The binder covers a patch of strands, helices and loops on an ASCH domain-containing protein from Exiguobacterium, where charged side chains lie beside aromatic and aliphatic ones. All structures and binding changes here are computed, not measured.

Target sequence, possibly a single domain: MLHNMGLYEEPFHSIQTGKKVIEIRLNDQKRQAIKVDDLIEFKNLSNGEQLTVRVTKRETFKDFQSLYEKISLEAIDCIGWSMPELLKSTYAIYLKEAEQQFGALALTIEIIE

Starting minibinder, 67 residues: MISKIYIPKFKADYEVKSVYEKDGKTYATVYDPKEDKDIIAELIFDGNKVTAKMYGGGPTPIELKYN

In silico complex, binder last:
Amino acid sequence: MLHNMGLYEEPFHSIQTGKKVIEIRLNDQKRQAIKVDDLIEFKNLSNGEQLTVRVTKRETFKDFQSLYEKISLEAIDCIGWSMPELLKSTYAIYLKEAEQQFGALALTIEIIE
Amino acid sequence: MISKIYIPKFKADYEVKSVYEKDGKTYATVYDPKEDKDIIAELIFDGNKVTAKMYGGGPTPIELKYN
């Protein structure tokens, strides 16, 4: 019940410092296997540093817009971001066709040492 | 042979598993370490510049690494 995935430097740092407590992903087949109380080992893709978290909550949404309307932007270190900015950053990573097929996932996490 | 693509915007390397041509375009199967899965990227060569088109985003500059 350990999952591996990567983070770009900025979100890695936000989680590491406690500013970001919700991770957002496409709810694809690999993410669908993640359950509450599972561990995730994040790898900082720029320098290889690792960080382990426990999943404390799992929420699924039909799309990323619905997700951003529900969750706190403070919890994802995005205070002051507009919906267009959030969606532009999201669709730079995920295809709209994949969103339609799988939906969006919010994982509430806590760091374990 | 191309072994990695480096994406300066994200400071990340994606490992290249194969490169192929289809319909006059160049594609690579690469390991996406963020998602821990393989994806397909279109490689676009324009003189000395190379860009990659991945996911729903537009082309982004990349650096090819060999070995």
């Amino acid at each position: 019940m350990l999952h591996n995935m990567g983070l770009y430097e900025e979100p890695f740092h936000s989680i590491q410092t406690g500013k970001k407590v919700i991770e957002i992903r496409l709810n694809d087949q690999k993410r669908q296997a993640i359950k509450v109380d599972d561990l995730i080992e994040f790898k900082n893709l720029s320098n290889g540093e690792q960080l382990t978290v426990r999943v404390t909550k799992r929420e699924t949404f039909k799309d990323f817009q619905s997700l951003y309307e529900k969750i706190s932007l403070e919890a994802i270190d995005c205070i002051g971001w507009s919906m267009p900015e959030l969606l532009k950053s999201t669709y730079a990573i995920y295809l709209k066709e994949a969103e339609q097929q799988f939906g969006a996932l919010a994982l509430t996490i806590e760091i374990i040492e | 042979m191309i072994s990695k693509i480096y994406i300066p915007k994200f400071k990340a390397d994606y490992e290249v598993k194969s490169v192929y041509e289809k319909d006059g375009k160049t594609y690579a199967t690469v390991y996406d370490p963020k998602e821990d899965k393989d994806i397909i990227a279109e490689l676009i060569f324009d003189g000395n510049k190379v860009t990659a088109k991945m996911y729903g985003g537009g082309p982004t500059p990349i650096e090819l690494k060999y070995n």

The starting design serves as the current lead until a variant outperforms it.

## Variant 1: G57N

Q: Is binding predicted to be tighter, looser or the same with G57N?

A: About the same, so the lead stands. In a binder loop, G57 hydrogen-bonds to target Y91, backbone to backbone. Asparagine gives this up and only grazes target A92 and I93, suggesting that the bond is dispensable here.

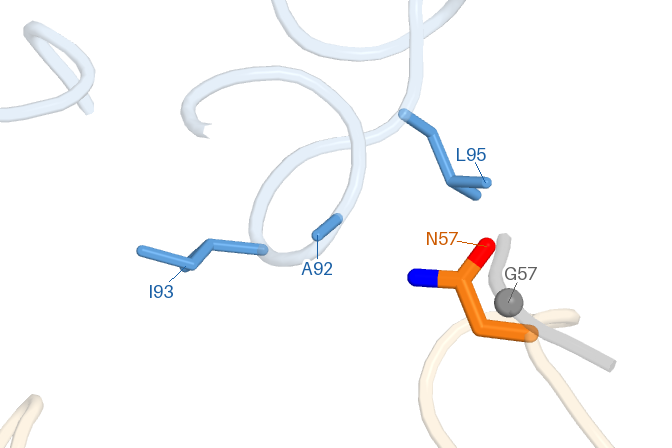
G57N near target A92, I93 and L95 (blue), with the old residue (gray) overlaid on the pose of the new (orange). Throughout, dashed lines are the polar contacts of just the one model drawn; the description keeps to bonds found in a majority of the models.

## Variant 2: K34A and E35P

Q: Following K34A and E35P, how does the binder compare with the current lead?

A: It is predicted to bind far worse, with no reliable pose. In the lead, loop residue K34 contacts target G6, Y8 and R25, while E35 forms salt bridges with target R25 and R31. Losing these side chains, or constraining the loop with proline, could be responsible.

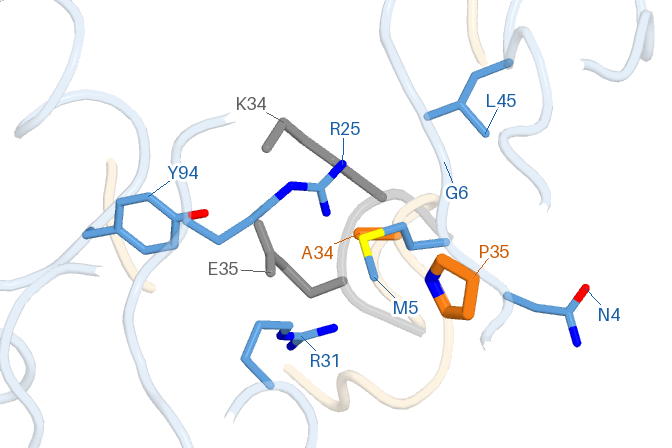
K34A and E35P on the earlier pose, near target G6, R25, R31 and Y94.

## Variant 3: D36E and K37N

Q: Could you check whether D36E with K37N gives the target a stronger partner?

A: No, a far weaker one is predicted, without a dependable pose. Binder strand residues D36 and K37 pair with target K30 and D28, respectively. Lengthening the acid and neutralizing the lysine may spoil this charge match.

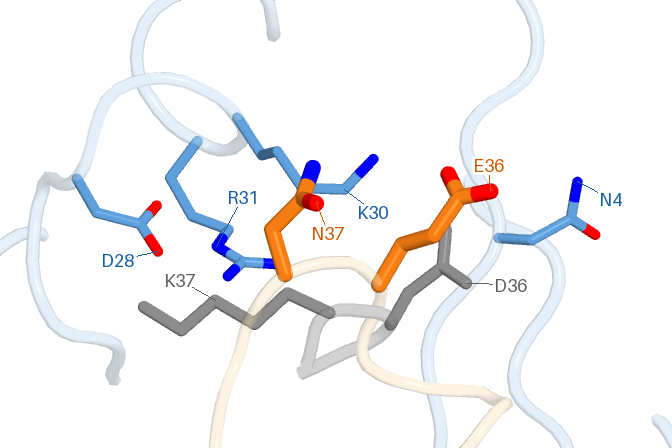
D36E and K37N on the earlier pose, near target D28, K30 and R31.

## Variant 4: E35V

Q: Up, down or flat: where does E35V take predicted binding?

A: Far down, and the binder cannot be placed with confidence. Valine can neither pair with target R25 and R31 nor replace glutamate's hydrogen bond to target Y94. This lone mutation suggests that E35 anchors the interface.

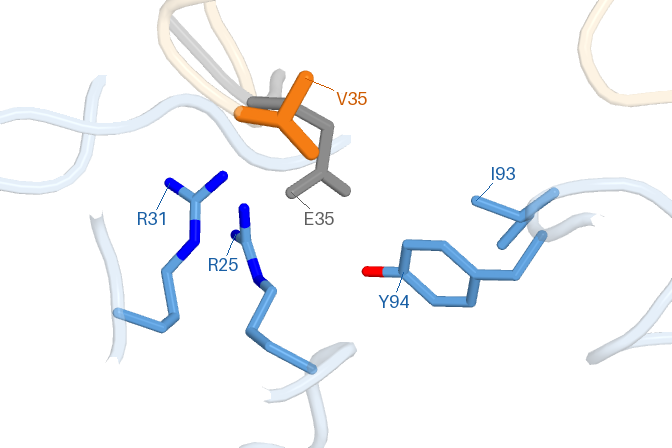
E35V on the earlier pose, near target R25, R31 and Y94.

## Variant 5: Y14F and K34H

Q: What is the verdict on Y14F with K34H?

A: Tighter in the prediction, making this the current lead. Binder strand position 14 loses its hydrogen bond to target Y8. H34 keeps the backbone bonds to target G6 and R25 and nestles against L7, Y8, R25 and I93. A mostly neutral ring plausibly suits the neighboring arginine better than a positive lysine.

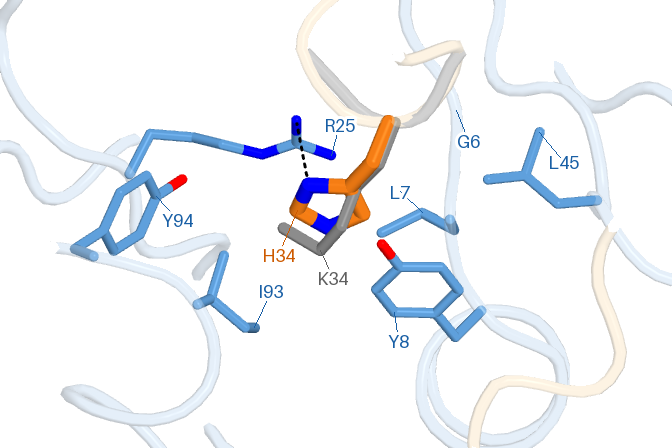
K34H among target G6, L7, Y8, R25 and I93.

## Variant 6: G56W

Q: After G56W, how does binding compare with the current lead?

A: It is predicted to be worse. The binder's loop glycine lightly contacts target residues Y91 through L95, whereas tryptophan only brushes L95. The pose shifts, perhaps to accommodate the bulk. Binder E35 and D36 gain contacts, but H34 loses its packing against target L7 and R25.

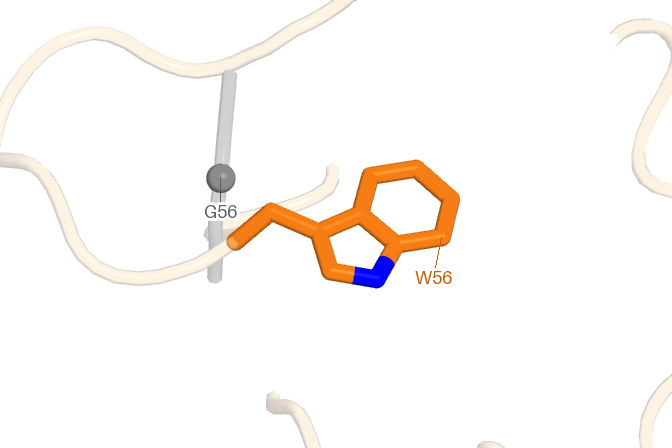
G56W with the old binder overlaid on the new pose and no target residue close enough to draw.

## Variant 7: H34K

Q: Does H34K give the target a stronger partner?

A: No, a weaker one is predicted. Lysine returns a positive charge beside target R25 and loses the contacts with G6, L7 and I93, although binder Y55 gains target Y94. Because binder F14 remains, this reversal isolates a benefit from histidine.

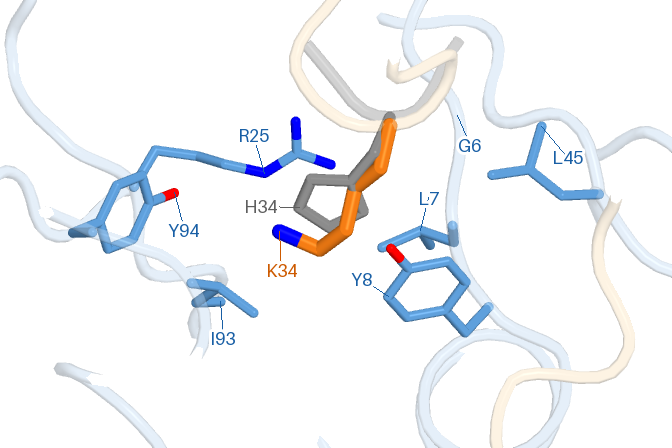
H34K among target G6, L7, Y8, R25 and I93.

## Variant 8: D36Y and G57M

Q: Is predicted binding up, down or flat with D36Y and G57M?

A: Far down, with no trustworthy pose. Tyrosine cannot supply D36's salt bridge to target K30, and methionine adds bulk where glycine skims target Y91. Either could contribute.

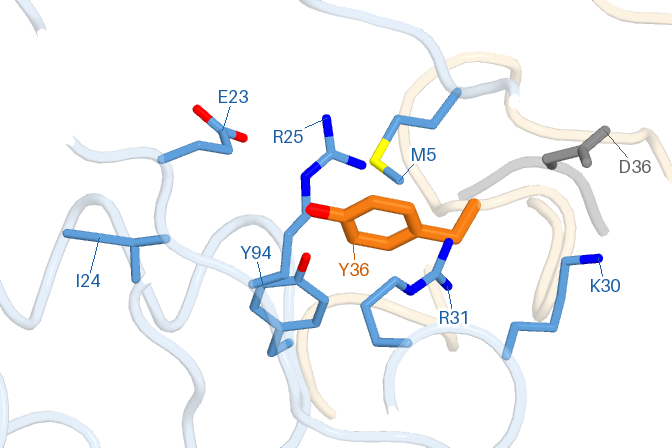
D36Y on the earlier pose, near target R25, K30 and R31.

## Variant 9: F10Y and H34R

Q: Tighter, looser or the same with F10Y and H34R?

A: About the same by prediction, so the lead stays. Binder loop position 10 still rests against target Y8. R34 keeps the backbone bonds and adds a salt bridge to target E23 and a hydrogen bond to Y94, gains possibly offset by repulsion from target R25.

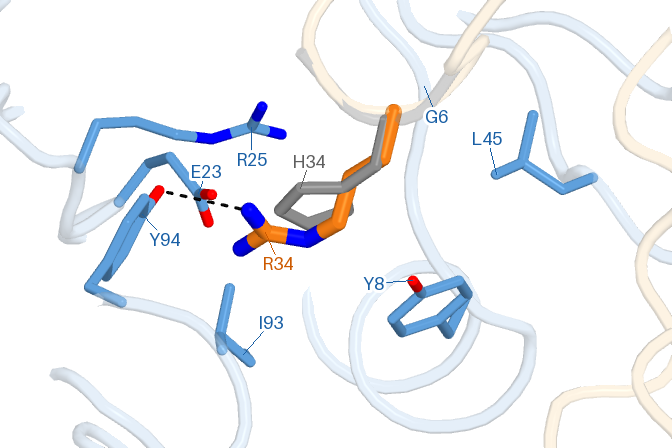
H34R among target Y8, E23, R25 and Y94.

## Variant 10: F10W and G57W

Q: Following F10W and G57W, how does the binder compare?

A: It is predicted to bind worse than the current lead. W10 makes only glancing contact with target Y8, A92 and I93, as W57 does with target L95. Binder H34 also loses target L7 and I93, suggesting that the large rings disturb the fit.

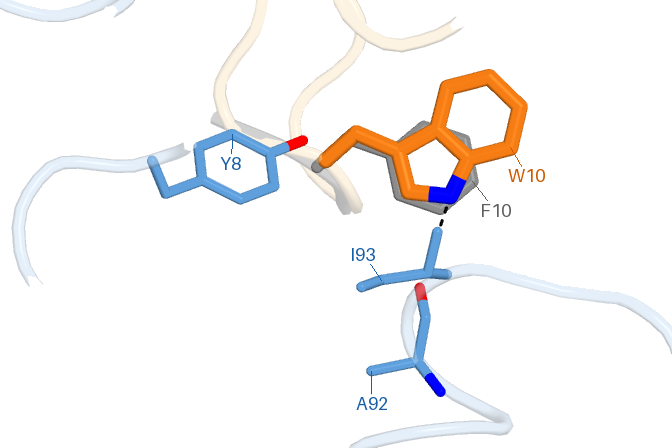
F10W near target Y8, A92 and I93, with the old binder overlaid on the new pose.

## Variant 11: K11Q

Q: Could you check whether K11Q makes a stronger partner?

A: No, the prediction is a weaker one. K11, on a binder strand, forms a salt bridge with target E9. Neutral glutamine finds no lasting contact, so the lost attraction probably explains the drop.

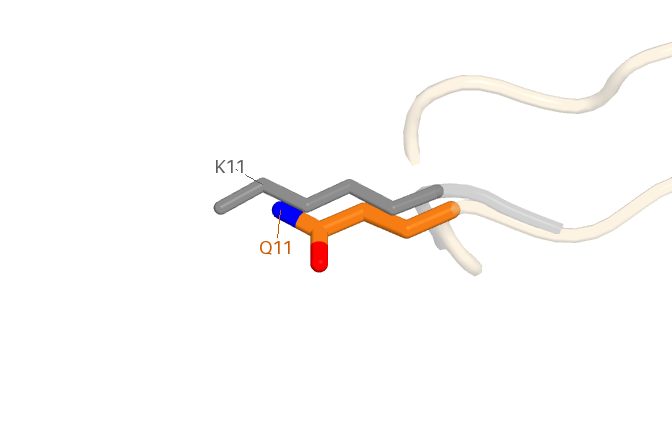
K11Q with the old binder overlaid on the new pose and no target residue close enough to draw.

## Variant 12: E35K and Y55F

Q: Up, down or flat for E35K with Y55F?

A: Predicted binding goes far down, and the pose is uncertain. Binder loop residue Y55 only grazes target I93 and L95 in the lead. The likelier cause, given E35V, is replacing the acid that faces target R25 and R31 with a positive charge.

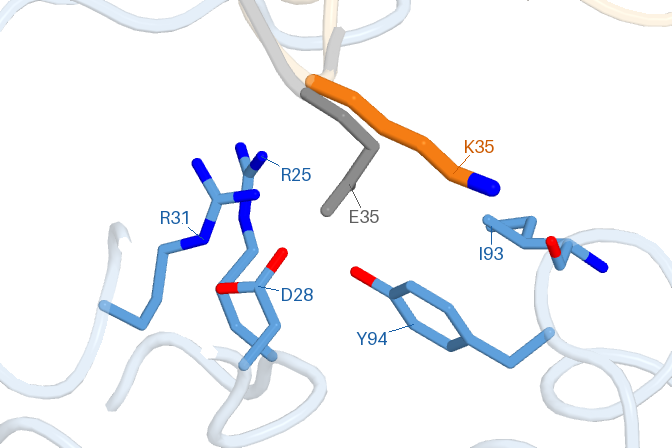
E35K on the earlier pose, near target R25, D28 and R31.

## Variant 13: F10D

Q: What is the verdict on F10D?

A: Looser, as modelled. Aspartate still lies against target Y8, so the contacts alone do not explain it. A small charged group is presumably a poorer partner for that ring than phenylalanine.

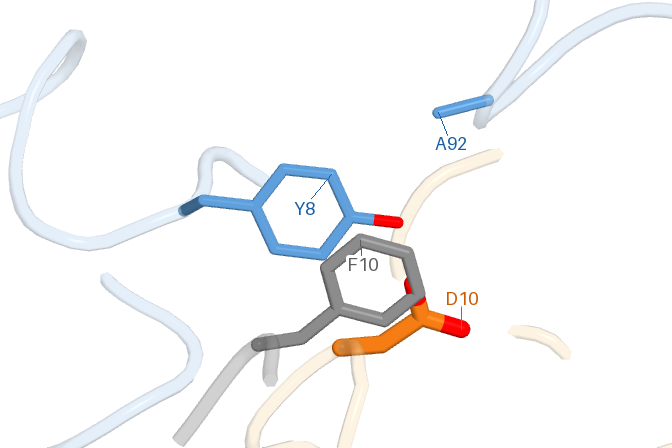
F10D beside target Y8 and A92.

## Variant 14: H34Y and G57E

Q: With H34Y and G57E, how does binding compare with the current lead?

A: It is predicted to be worse. Y34 keeps histidine's contacts and adds packing against target G6 and L45, while E57 settles against target A92. These added contacts leave the decline unexplained.

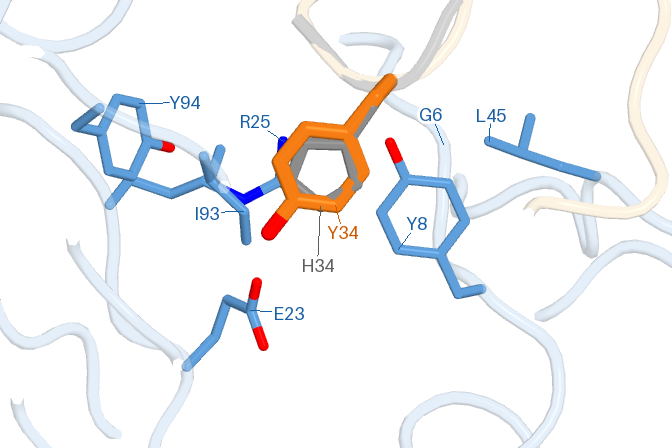
H34Y among target G6, Y8, R25, L45 and I93.

## Variant 15: G57D

Q: Does G57D give the target a stronger partner?

A: Yes, a far stronger one is predicted, and it becomes the current lead. Where glycine skims target Y91, aspartate bonds to it backbone to backbone and rests against A92. Binder K9 gains a hydrogen bond to target A92's backbone, E35 adds packing against target R31, and F10 takes over target I93 from H34. The short acid may settle the loop into a better fit, a benefit asparagine does not show in the starting design.

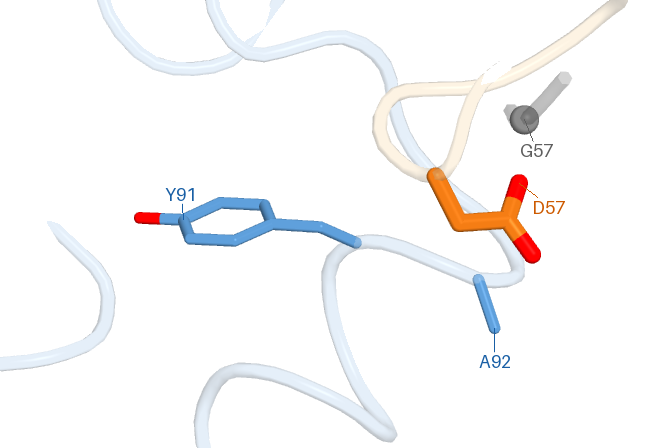
G57D beside target Y91 and A92.

## Variant 16: F10Y

Q: Up, down or flat: what does F10Y alone do to predicted binding?

A: Far down. Tyrosine keeps target Y8 but loses I93. Binder K9 and Y55 lose target A92, and G56 loses its bond to target Y91, despite gains at binder H34 and D36. The hydroxyl may disrupt this lead's particular fit, since it is tolerated alongside H34R in the previous lead.

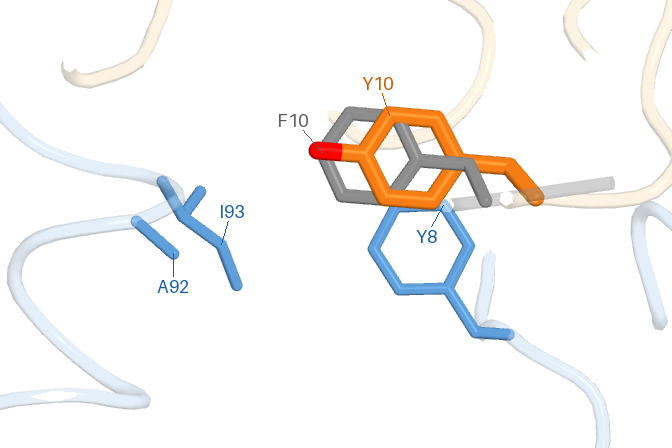
F10Y beside target Y8, A92 and I93.

## Variant 17: H34R and K37E

Q: Tighter, looser or the same with H34R and K37E?

A: Far looser, by prediction. R34 again reaches target E23 and Y94 but brings positive charge near R25. E37 gains a salt bridge to target R31 while turning attraction to D28 into repulsion, and binder K9 loses target A92. The new pairings apparently fail to cover these costs.

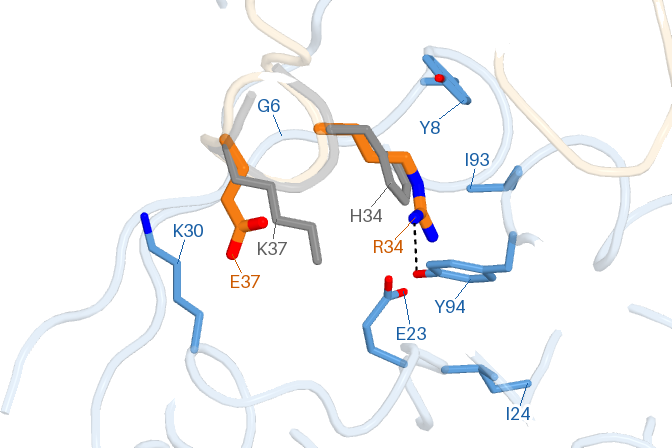
H34R and K37E with target Y8, E23, K30 and Y94.

## Variant 18: G56L and D57M

Q: Following G56L and D57M, how does the binder compare?

A: It is predicted to bind worse than the current lead. The loop trades backbone bonds with target Y91 and Y94 for bonding to L95, and M57 only brushes target I93 and L95. Binder Y55 also loses target A92 and I93. The larger side chains probably displace the loop.

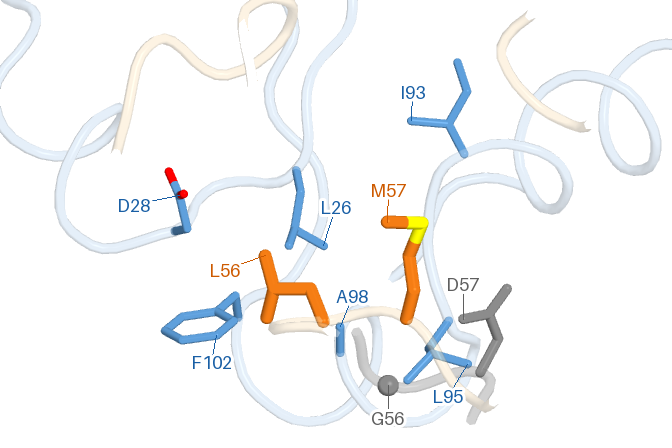
G56L and D57M near target I93, L95 and A98, with the old binder overlaid on the new pose.

## Variant 19: D38N

Q: Could you check whether D38N makes a stronger partner?

A: No, a weaker one is predicted. Neither residue at this binder strand position holds a target contact, yet binder K9 loses target A92, F10 loses target I93, and E35 loses packing against target R31. The effect seems indirect, and its cause is unclear.

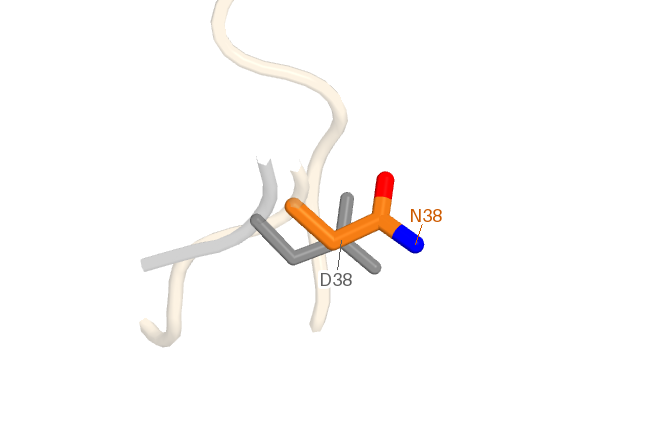
D38N, with no target residue close enough to draw.

## What this target wants

The best design is variant 15, which carries Y14F, K34H and G57D. It is predicted to bind far better than the start, with a confidently modelled interface.

Final sequence: MISKIYIPKFKADFEVKSVYEKDGKTYATVYDPHEDKDIIAELIFDGNKVTAKMYGDGPTPIELKYN

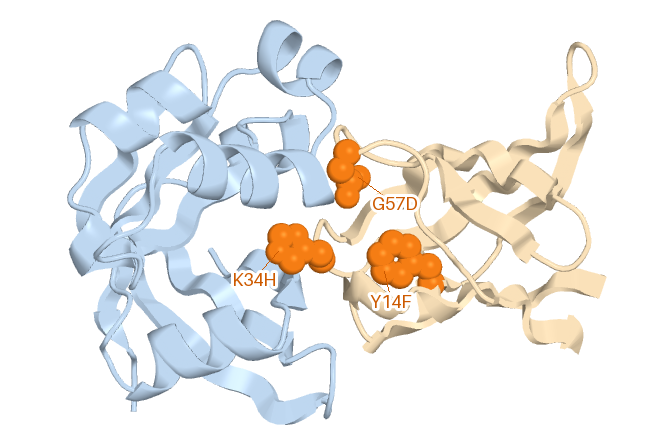
The final complex, with the target pale blue, the binder pale orange and the side chains changed from the start as orange spheres.

The predictions favor an interface built around binder positions 33 to 37. P33 and H34 bond to the backbone of target G6, and histidine suits the space beside target Y8 and R25 better than lysine. The charges that follow complement the target: binder E35 meets target R25 and R31, D36 meets target K30, and K37 meets target D28.

Along target Y91 to Y94, the predictions favor binder Y55 for packing, a small G56 and a short, acidic D57, with K9 reaching target A92's backbone. They also favor phenylalanine at binder position 10, against target Y8 and I93, and keeping binder K11 and D38, although neither holds a steady contact in the final model.

They disfavor removing or reversing the matched charges, placing bulky side chains at binder positions 56 and 57, and replacing F10 with an acid or a larger ring. Extra contacts alone do not assure better predicted binding.